Editing an antibody against a DUF4160 protein

The starting design was an antibody Fv set against a DUF4160 domain-containing protein from Pseudomonadota. All structures and binding outcomes here were computed, and none was measured.

Target: MHKNLSIPTIHRFANMTIRVNVPDHRPPHVHVVMSDLRDAFVDLATLAMTSRTLRASDITDALIWIEANRAYATQIFTECNP

Starting design: VH: QVQLKQSDAELVKPGASVKISCKASGYTDTDYFMHWVKQKPEQGLDWIGYIFVGRGYTKYNEKFKDKVTLTADKSSSTASMHLNSLTSEDSAVYFCKRLNGAFDYWGQGTTLTVSS VL: DILMTQSHKFMSTSVGDRVSITCKASQDIYTLLAWYQQKPGRSPKVLIYSASSRHTGVPDRFTGSGSGTDFTLTISNVQSEDLTDYFCQQTFPNPYTFGVGTKLELK

Predicted complex (target, then binder):
Amino acid sequence: MHKNLSIPTIHRFANMTIRVNVPDHRPPHVHVVMSDLRDAFVDLATLAMTSRTLRASDITDALIWIEANRAYATQIFTECNP
Amino acid sequence: QVQLKQSDAELVKPGASVKISCKASGYTDTDYFMHWVKQKPEQGLDWIGYIFVGRGYTKYNEKFKDKVTLTADKSSSTASMHLNSLTSEDSAVYFCKRLNGAFDYWGQGTTLTVSS
Amino acid sequence: DILMTQSHKFMSTSVGDRVSITCKASQDIYTLLAWYQQKPGRSPKVLIYSASSRHTGVPDRFTGSGSGTDFTLTISNVQSEDLTDYFCQQTFPNPYTFGVGTKLELK
């Protein structure tokens, strides 16, 4: 028996990853997770960032990637969280 | 609260260049997307592109790539749009806009008139 | 580029009525659709983002609906200040294209 593991990571940087959690709730969003496990929630419609520990300047590369790949991230979120 | 103040209306001759500025105030956030939009009455609204102010990263609508250059000065919280080789087709109102979380901020618009 | 079509450039209504303004995308944009209101001589302001999420301070008579390619802005109990221009914009892939707008006029 083989499980077909869902890969929640949609992009990787040296020090952080962008993930779609499964299951997760609407509205469509992604998680940015640092190598030290600090994290941020980023809304795909507004690009609003929510984090207890991170500021936008800590995840600049992720914000740029999310904006440029909003369509792809939204597709993945929707497919993983029908 | 964020306010976006754009530079004054411009009347220029064909072939000239112009800079339209957009100064943000009321926030200390230096890492954000500033978008630019062109509005002509007969053609509606066109998205021009954006600059990510913290890094100077830009993205352009291909339609405007050869006409427009976007710049930003992080220390003065000012984004600028440079338009070159002006023609009457460039006559329009130009807006800067910023989406900051659930808030939508628009500049007041800058009217550009290109007339011989 | 994604073409955003608002099939009615003008719509007539009366104060107190219910009106629906439509927007169609040339391909699936999921829910990444915004609605804007613009009064003469003013900058646009967002009413709805993500197809159905009302922006802060927007009266609850404004309702957004739809997903995929077909979207609707519904105004219930139309007020005189609502008789102005409405635009949709897709925010899915760049270039982030707009519909040509719908002008809501007094019947």

Numbering runs sequentially along each chain, and antibody residues are labelled heavy or light. Heavy F33, F52 and Y57 covered the target's L47, T60, L63 and I64, while heavy R55 paired with its D61. Heavy Y50 and light Y96 hydrogen-bonded to target E67, and light Y30, L32 and F92 lay along the helix from R70 to T78.

The first variant combined heavy R55T with light L32T/T91Q. Besides its salt bridge, heavy R55 had touched target T60 and I64. Light L32 had rested on A45, R70 and T74, and light T91 had made a backbone hydrogen bond with R70. Predicted binding became far looser. No reliable pose emerged, so the lost charge pair and reduced hydrophobic cover were only possible causes.

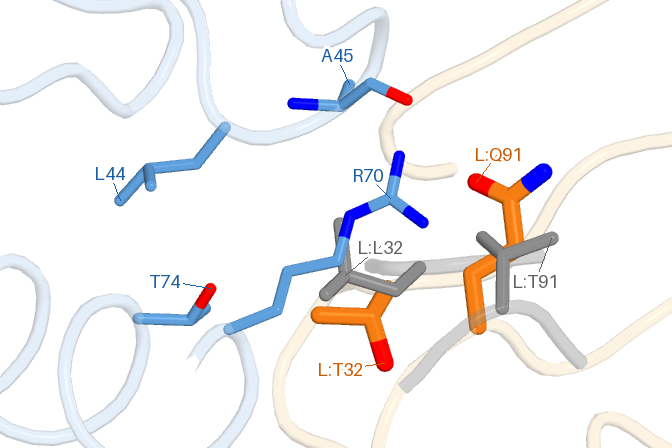
Light L32T/T91Q near target L44, A45, R70 and T74, with old side chains in gray, new ones in orange and target residues in blue. These views use one predicted model apiece and draw its polar contacts as dashes; a bond that most other predictions lack is treated as absent in the text.

Heavy Y50R/L99M with light Y96F replaced the tyrosines bonded to target E67 and a leucine touching T46. This variant was predicted to lower affinity sharply. Its placement was uncertain too, though phenylalanine lacks the hydroxyl that light Y96 had offered E67.

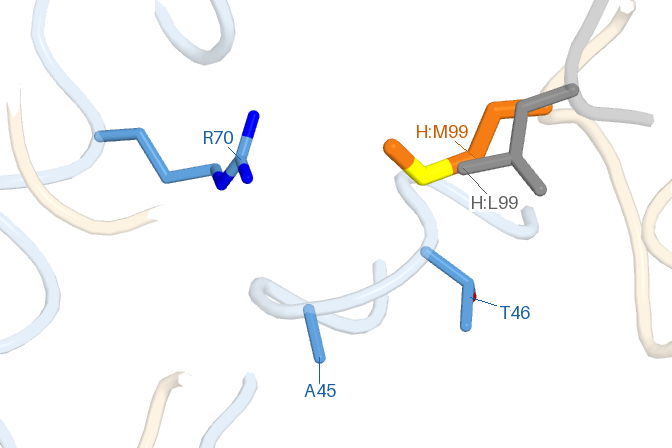
Heavy L99M beside target A45, T46 and R70.

Light T91N/P93A changed the backbone partner of target R70 and a proline with no lasting contact. These edits improved the modelled grip and entered the parent sequence, the best design so far. Light N91 kept the bond and light A93 stayed off the target, while heavy K59 gained a salt bridge to E67. A subtle shift in the light loop may have helped the fit.

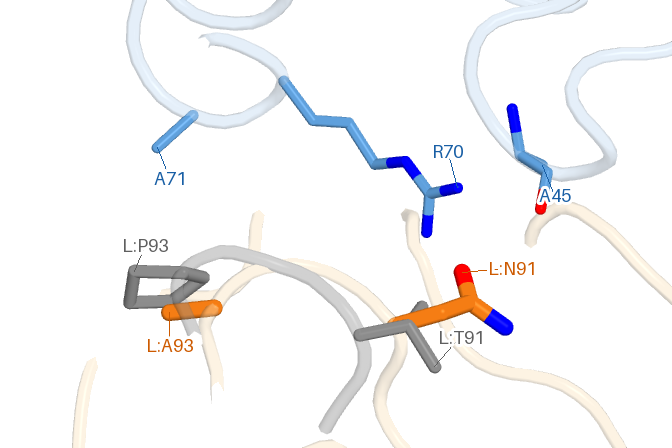
Light T91N/P93A with target A45, R70 and A71.

Heavy D29E/Y57R altered an aspartate grazing target A56 and a tyrosine lying on I64. The pair made little difference to predicted binding and was left behind. Heavy E29 brushed target R55, and heavy R57 still covered I64, probably with the hydrocarbon part of its side chain.

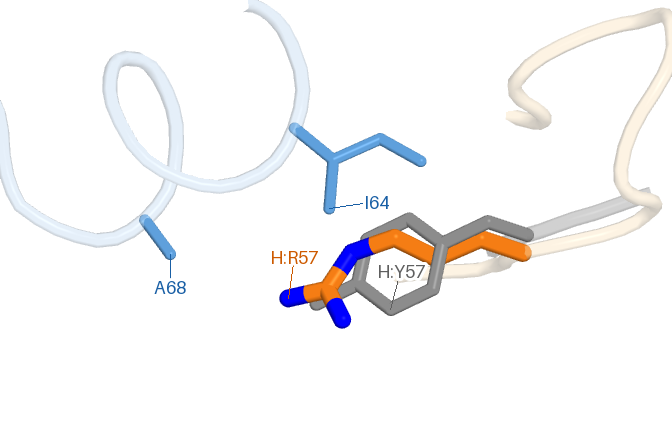
Heavy Y57R near target I64 and A68.

Heavy D104E lengthened a CDR-H3 residue that had no steady hold on the target. Carrying it, the antibody was predicted to bind better than the parent sequence, and the edit stayed. Heavy E104 made no steady contact either. Elsewhere, heavy D29 replaced heavy D31 against target A56, heavy L99 reached A48, and light Y49 reached D43. The benefit was presumably indirect, and the contacts did not reveal how it arose.

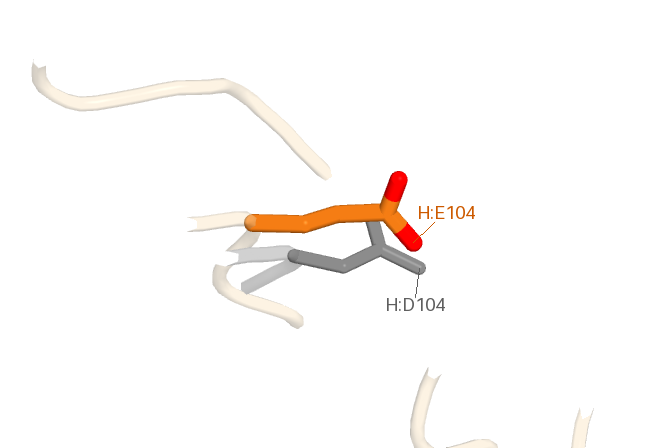
Heavy D104E, with no target residue near enough to draw.

Next came heavy R55K/F103S with light S53P. Heavy R55 had bonded to target T60 and D61 and touched I64, heavy F103 had no regular partner, and light S53 skimmed P27. Predicted binding tightened, and all three edits joined the parent sequence. Heavy K55 retained the D61 salt bridge and lay against T60 and I64, while heavy S103 stayed clear. Light P53 settled onto P27, though light Y49 left D43. Preserved charge and added nonpolar contact could explain the gain, but no edit was tested alone.

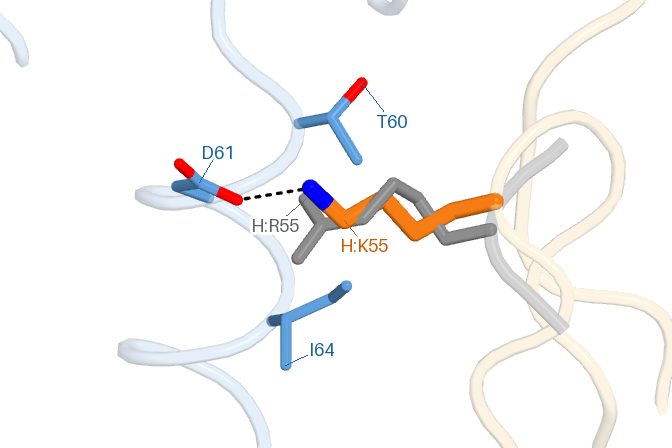
Heavy R55K with target T60, D61 and I64.

Heavy D29N/Y32Q/Y50I changed three contacting residues. By now heavy D29 lay on target R55 and A56, bonding to the A56 backbone. Heavy Y32 bonded to the backbone of L47 and M49 and nestled against M49, A56 and L63, while heavy Y50 held E67. The variant was predicted to lower affinity. Heavy N29 and Q32 merely grazed the target, and heavy I50 touched E67 without a hydrogen bond. Heavy Y57 picked up a bond to E67, apparently too little to offset the losses.

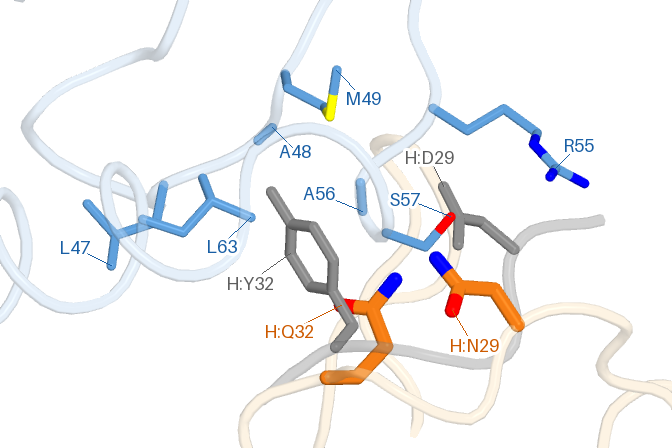
Heavy D29N/Y32Q near target L47, M49, R55, A56 and L63.

Heavy Y32E/K55I with light F92R replaced that same nestled tyrosine, the lysine paired with target D61, and a phenylalanine on A71. The modelled grip loosened greatly. Heavy E32 lost steady contact, heavy I55 kept only I64, and light R92 still touched A71. The lost tyrosine contacts and salt bridge seemed the likeliest causes.

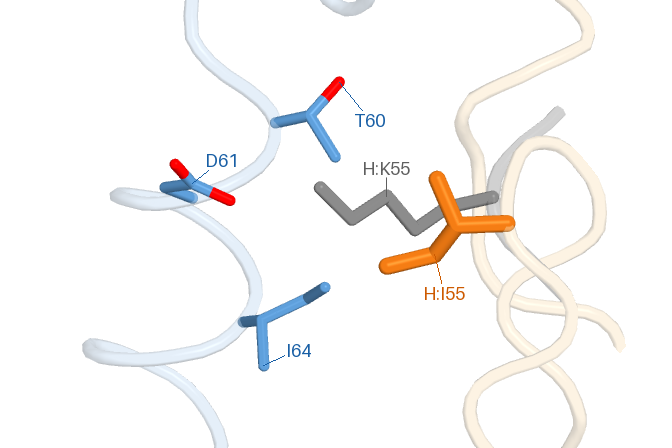
Heavy K55I beside target T60, D61 and I64.

Heavy Y57T with light Y30M/Y49F swapped tyrosines that had rested, respectively, on target I64, on T74, Q75 and T78, and on T46. Predicted binding was about the same, and the parent sequence stood. Heavy T57 still met I64, light M30 covered A71, T74 and Q75, and light F49 touched P27, D43 and T46. These sites appeared to need packing more than a tyrosine hydroxyl.

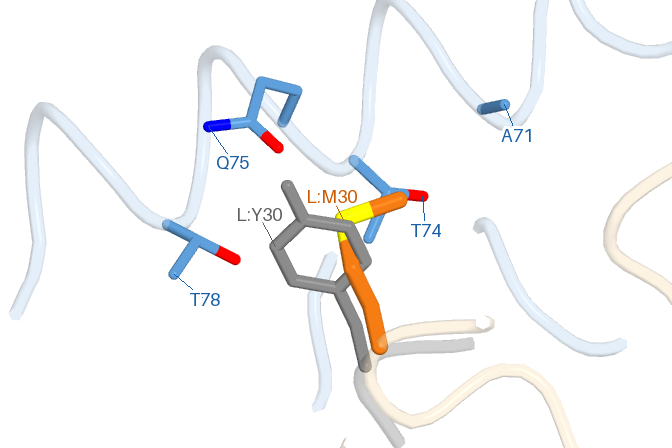
Light Y30M along target A71, T74, Q75 and T78.

Light H55Q changed a CDR-L2 residue with no stable target contact. With it, the antibody was expected to bind like the parent sequence, so it was not kept. The glutamine also stayed off the target, which probably explained the indifference.

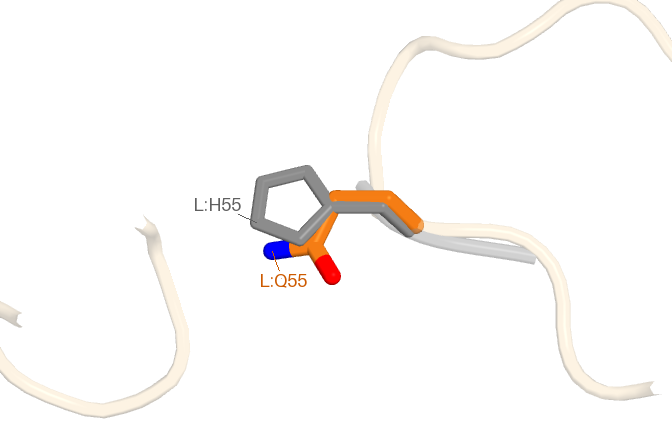
Light H55Q, with no target residue close enough to show.

Heavy G56D/E104D with light N91D put aspartate at two sites without steady contacts and at the backbone partner of target R70. Computed binding was far looser. Light D91 kept the bond and neither heavy aspartate engaged the target, but heavy L99 lost A48 and light L32 lost L44. Undoing the helpful heavy D104E probably contributed, and replacing a glycine may have strained CDR-H2.

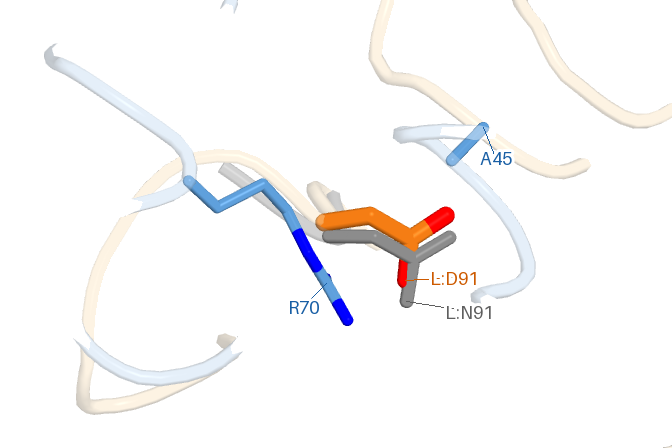
Light N91D near target A45 and R70.

Light N91D was then paired with heavy G101A, at a glycine just brushing target A48. This variant was predicted to reduce affinity. Heavy A101 still brushed A48, and light D91 kept its R70 bond and added A45, while heavy D29 slipped off A56. No salt bridge to R70 appeared, so the new charge may have gone uncompensated, though the alanine could also have been responsible.

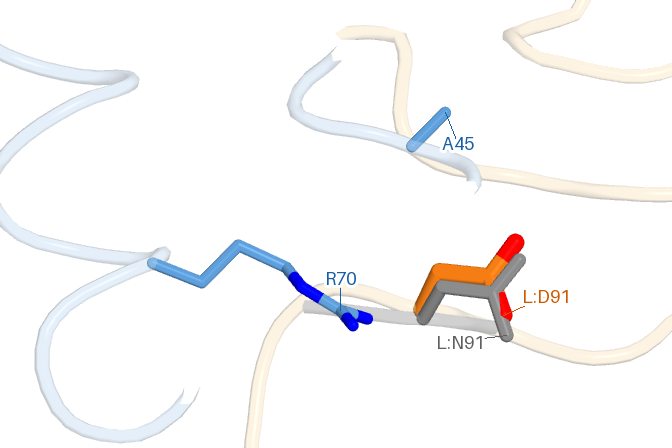
Light N91D and the neighbouring target residues A45 and R70.

Heavy D29F/G56D/Y57A changed the aspartate on target R55 and A56, the noncontacting glycine, and the tyrosine on I64. The predicted hold weakened greatly. Heavy F29 and D56 had no steady contacts, and heavy A57 hardly reached I64. Heavy D31 gained a salt bridge to target R55, but that apparently could not make up for the lost packing or any loop strain.

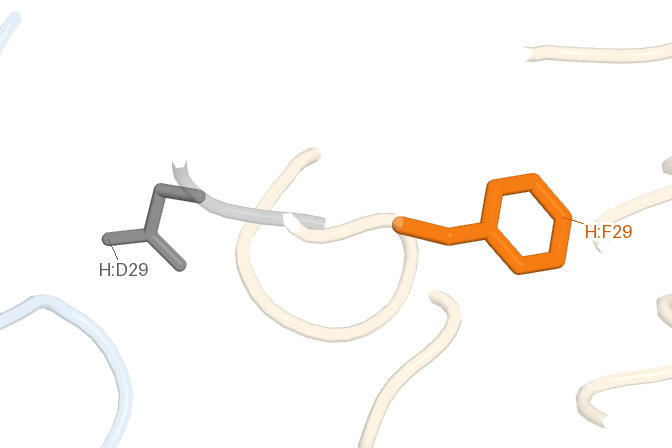
Heavy D29F, with the old binder laid onto the new pose and no target residue within drawing range.

Light T31V/S50V/Y96R altered two residues skimming the target around P28, plus a tyrosine bonded to E67. Predicted binding became much weaker. Light V31 pressed on P28 and light V50 on P27. Light R96 formed a salt bridge with E67 but sat near the positive R70, while heavy K59 lost its own bridge and light L32 left R70. Crowded positive charge plausibly outweighed the new contacts.

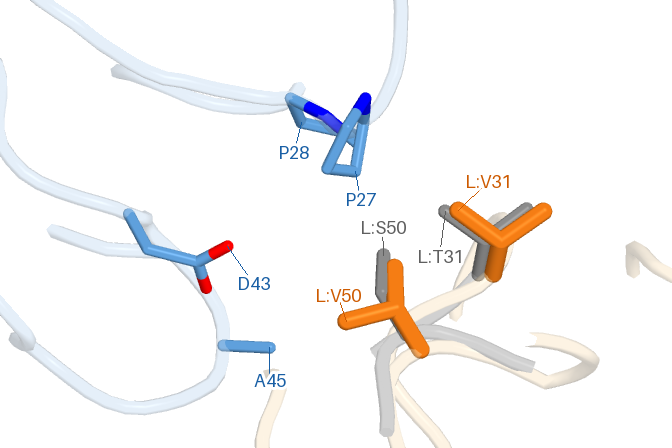
Light T31V/S50V near target P27, P28, D43 and A45.

Heavy F33I with light F92E/Y96K removed aromatic rings from target L47, L63 and E67, from A71, and from E67 again. Carrying these edits, the antibody was predicted to bind far worse than the parent sequence. No dependable pose was found, leaving reduced packing and the loss of the tyrosine's hydrogen bond as tentative explanations.

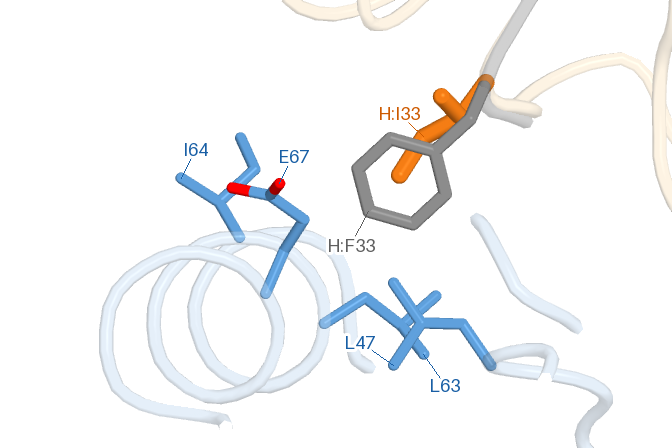
Heavy F33I near target L47, L63, I64 and E67, with the variant laid onto the earlier design's pose.

The best design overall carried heavy R55K/F103S/D104E and light S53P/T91N/P93A. It had a confidently modelled interface and was predicted to bind far better than the starting design.

Final design: VH: QVQLKQSDAELVKPGASVKISCKASGYTDTDYFMHWVKQKPEQGLDWIGYIFVGKGYTKYNEKFKDKVTLTADKSSSTASMHLNSLTSEDSAVYFCKRLNGASEYWGQGTTLTVSS VL: DILMTQSHKFMSTSVGDRVSITCKASQDIYTLLAWYQQKPGRSPKVLIYSASPRHTGVPDRFTGSGSGTDFTLTISNVQSEDLTDYFCQQNFANPYTFGVGTKLELK

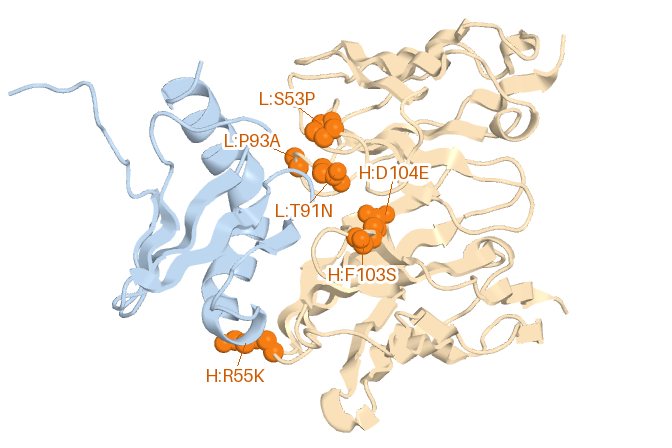
The whole final complex, with the target in pale blue, the binder in pale orange and side chains that differ from the start as orange spheres.

For this target, the predictions favored aromatic residues at heavy 32, 33 and 52 over the hydrophobic patch of L47, M49, L63 and I64, with tyrosine at heavy 32 also bonding to the target backbone. They favored a long positive side chain at heavy 55 for D61, and tyrosines at heavy 50 and light 96 for E67, supported by heavy K59. Leucine at light 32, phenylalanine at light 92 and a neutral residue at light 91 suited the surface around R70 and A71. Proline at light 53 fitted against P27, and glutamate beat aspartate at heavy 104. Most of these preferences were inferred from grouped edits.

Heavy 57 and light 30 and 49 tolerated replacements that preserved packing. The predictions argued against stripping the tyrosines from E67, bringing positive charge close to R70, losing the acid at heavy 29, or placing aspartate at heavy 56 or light 91.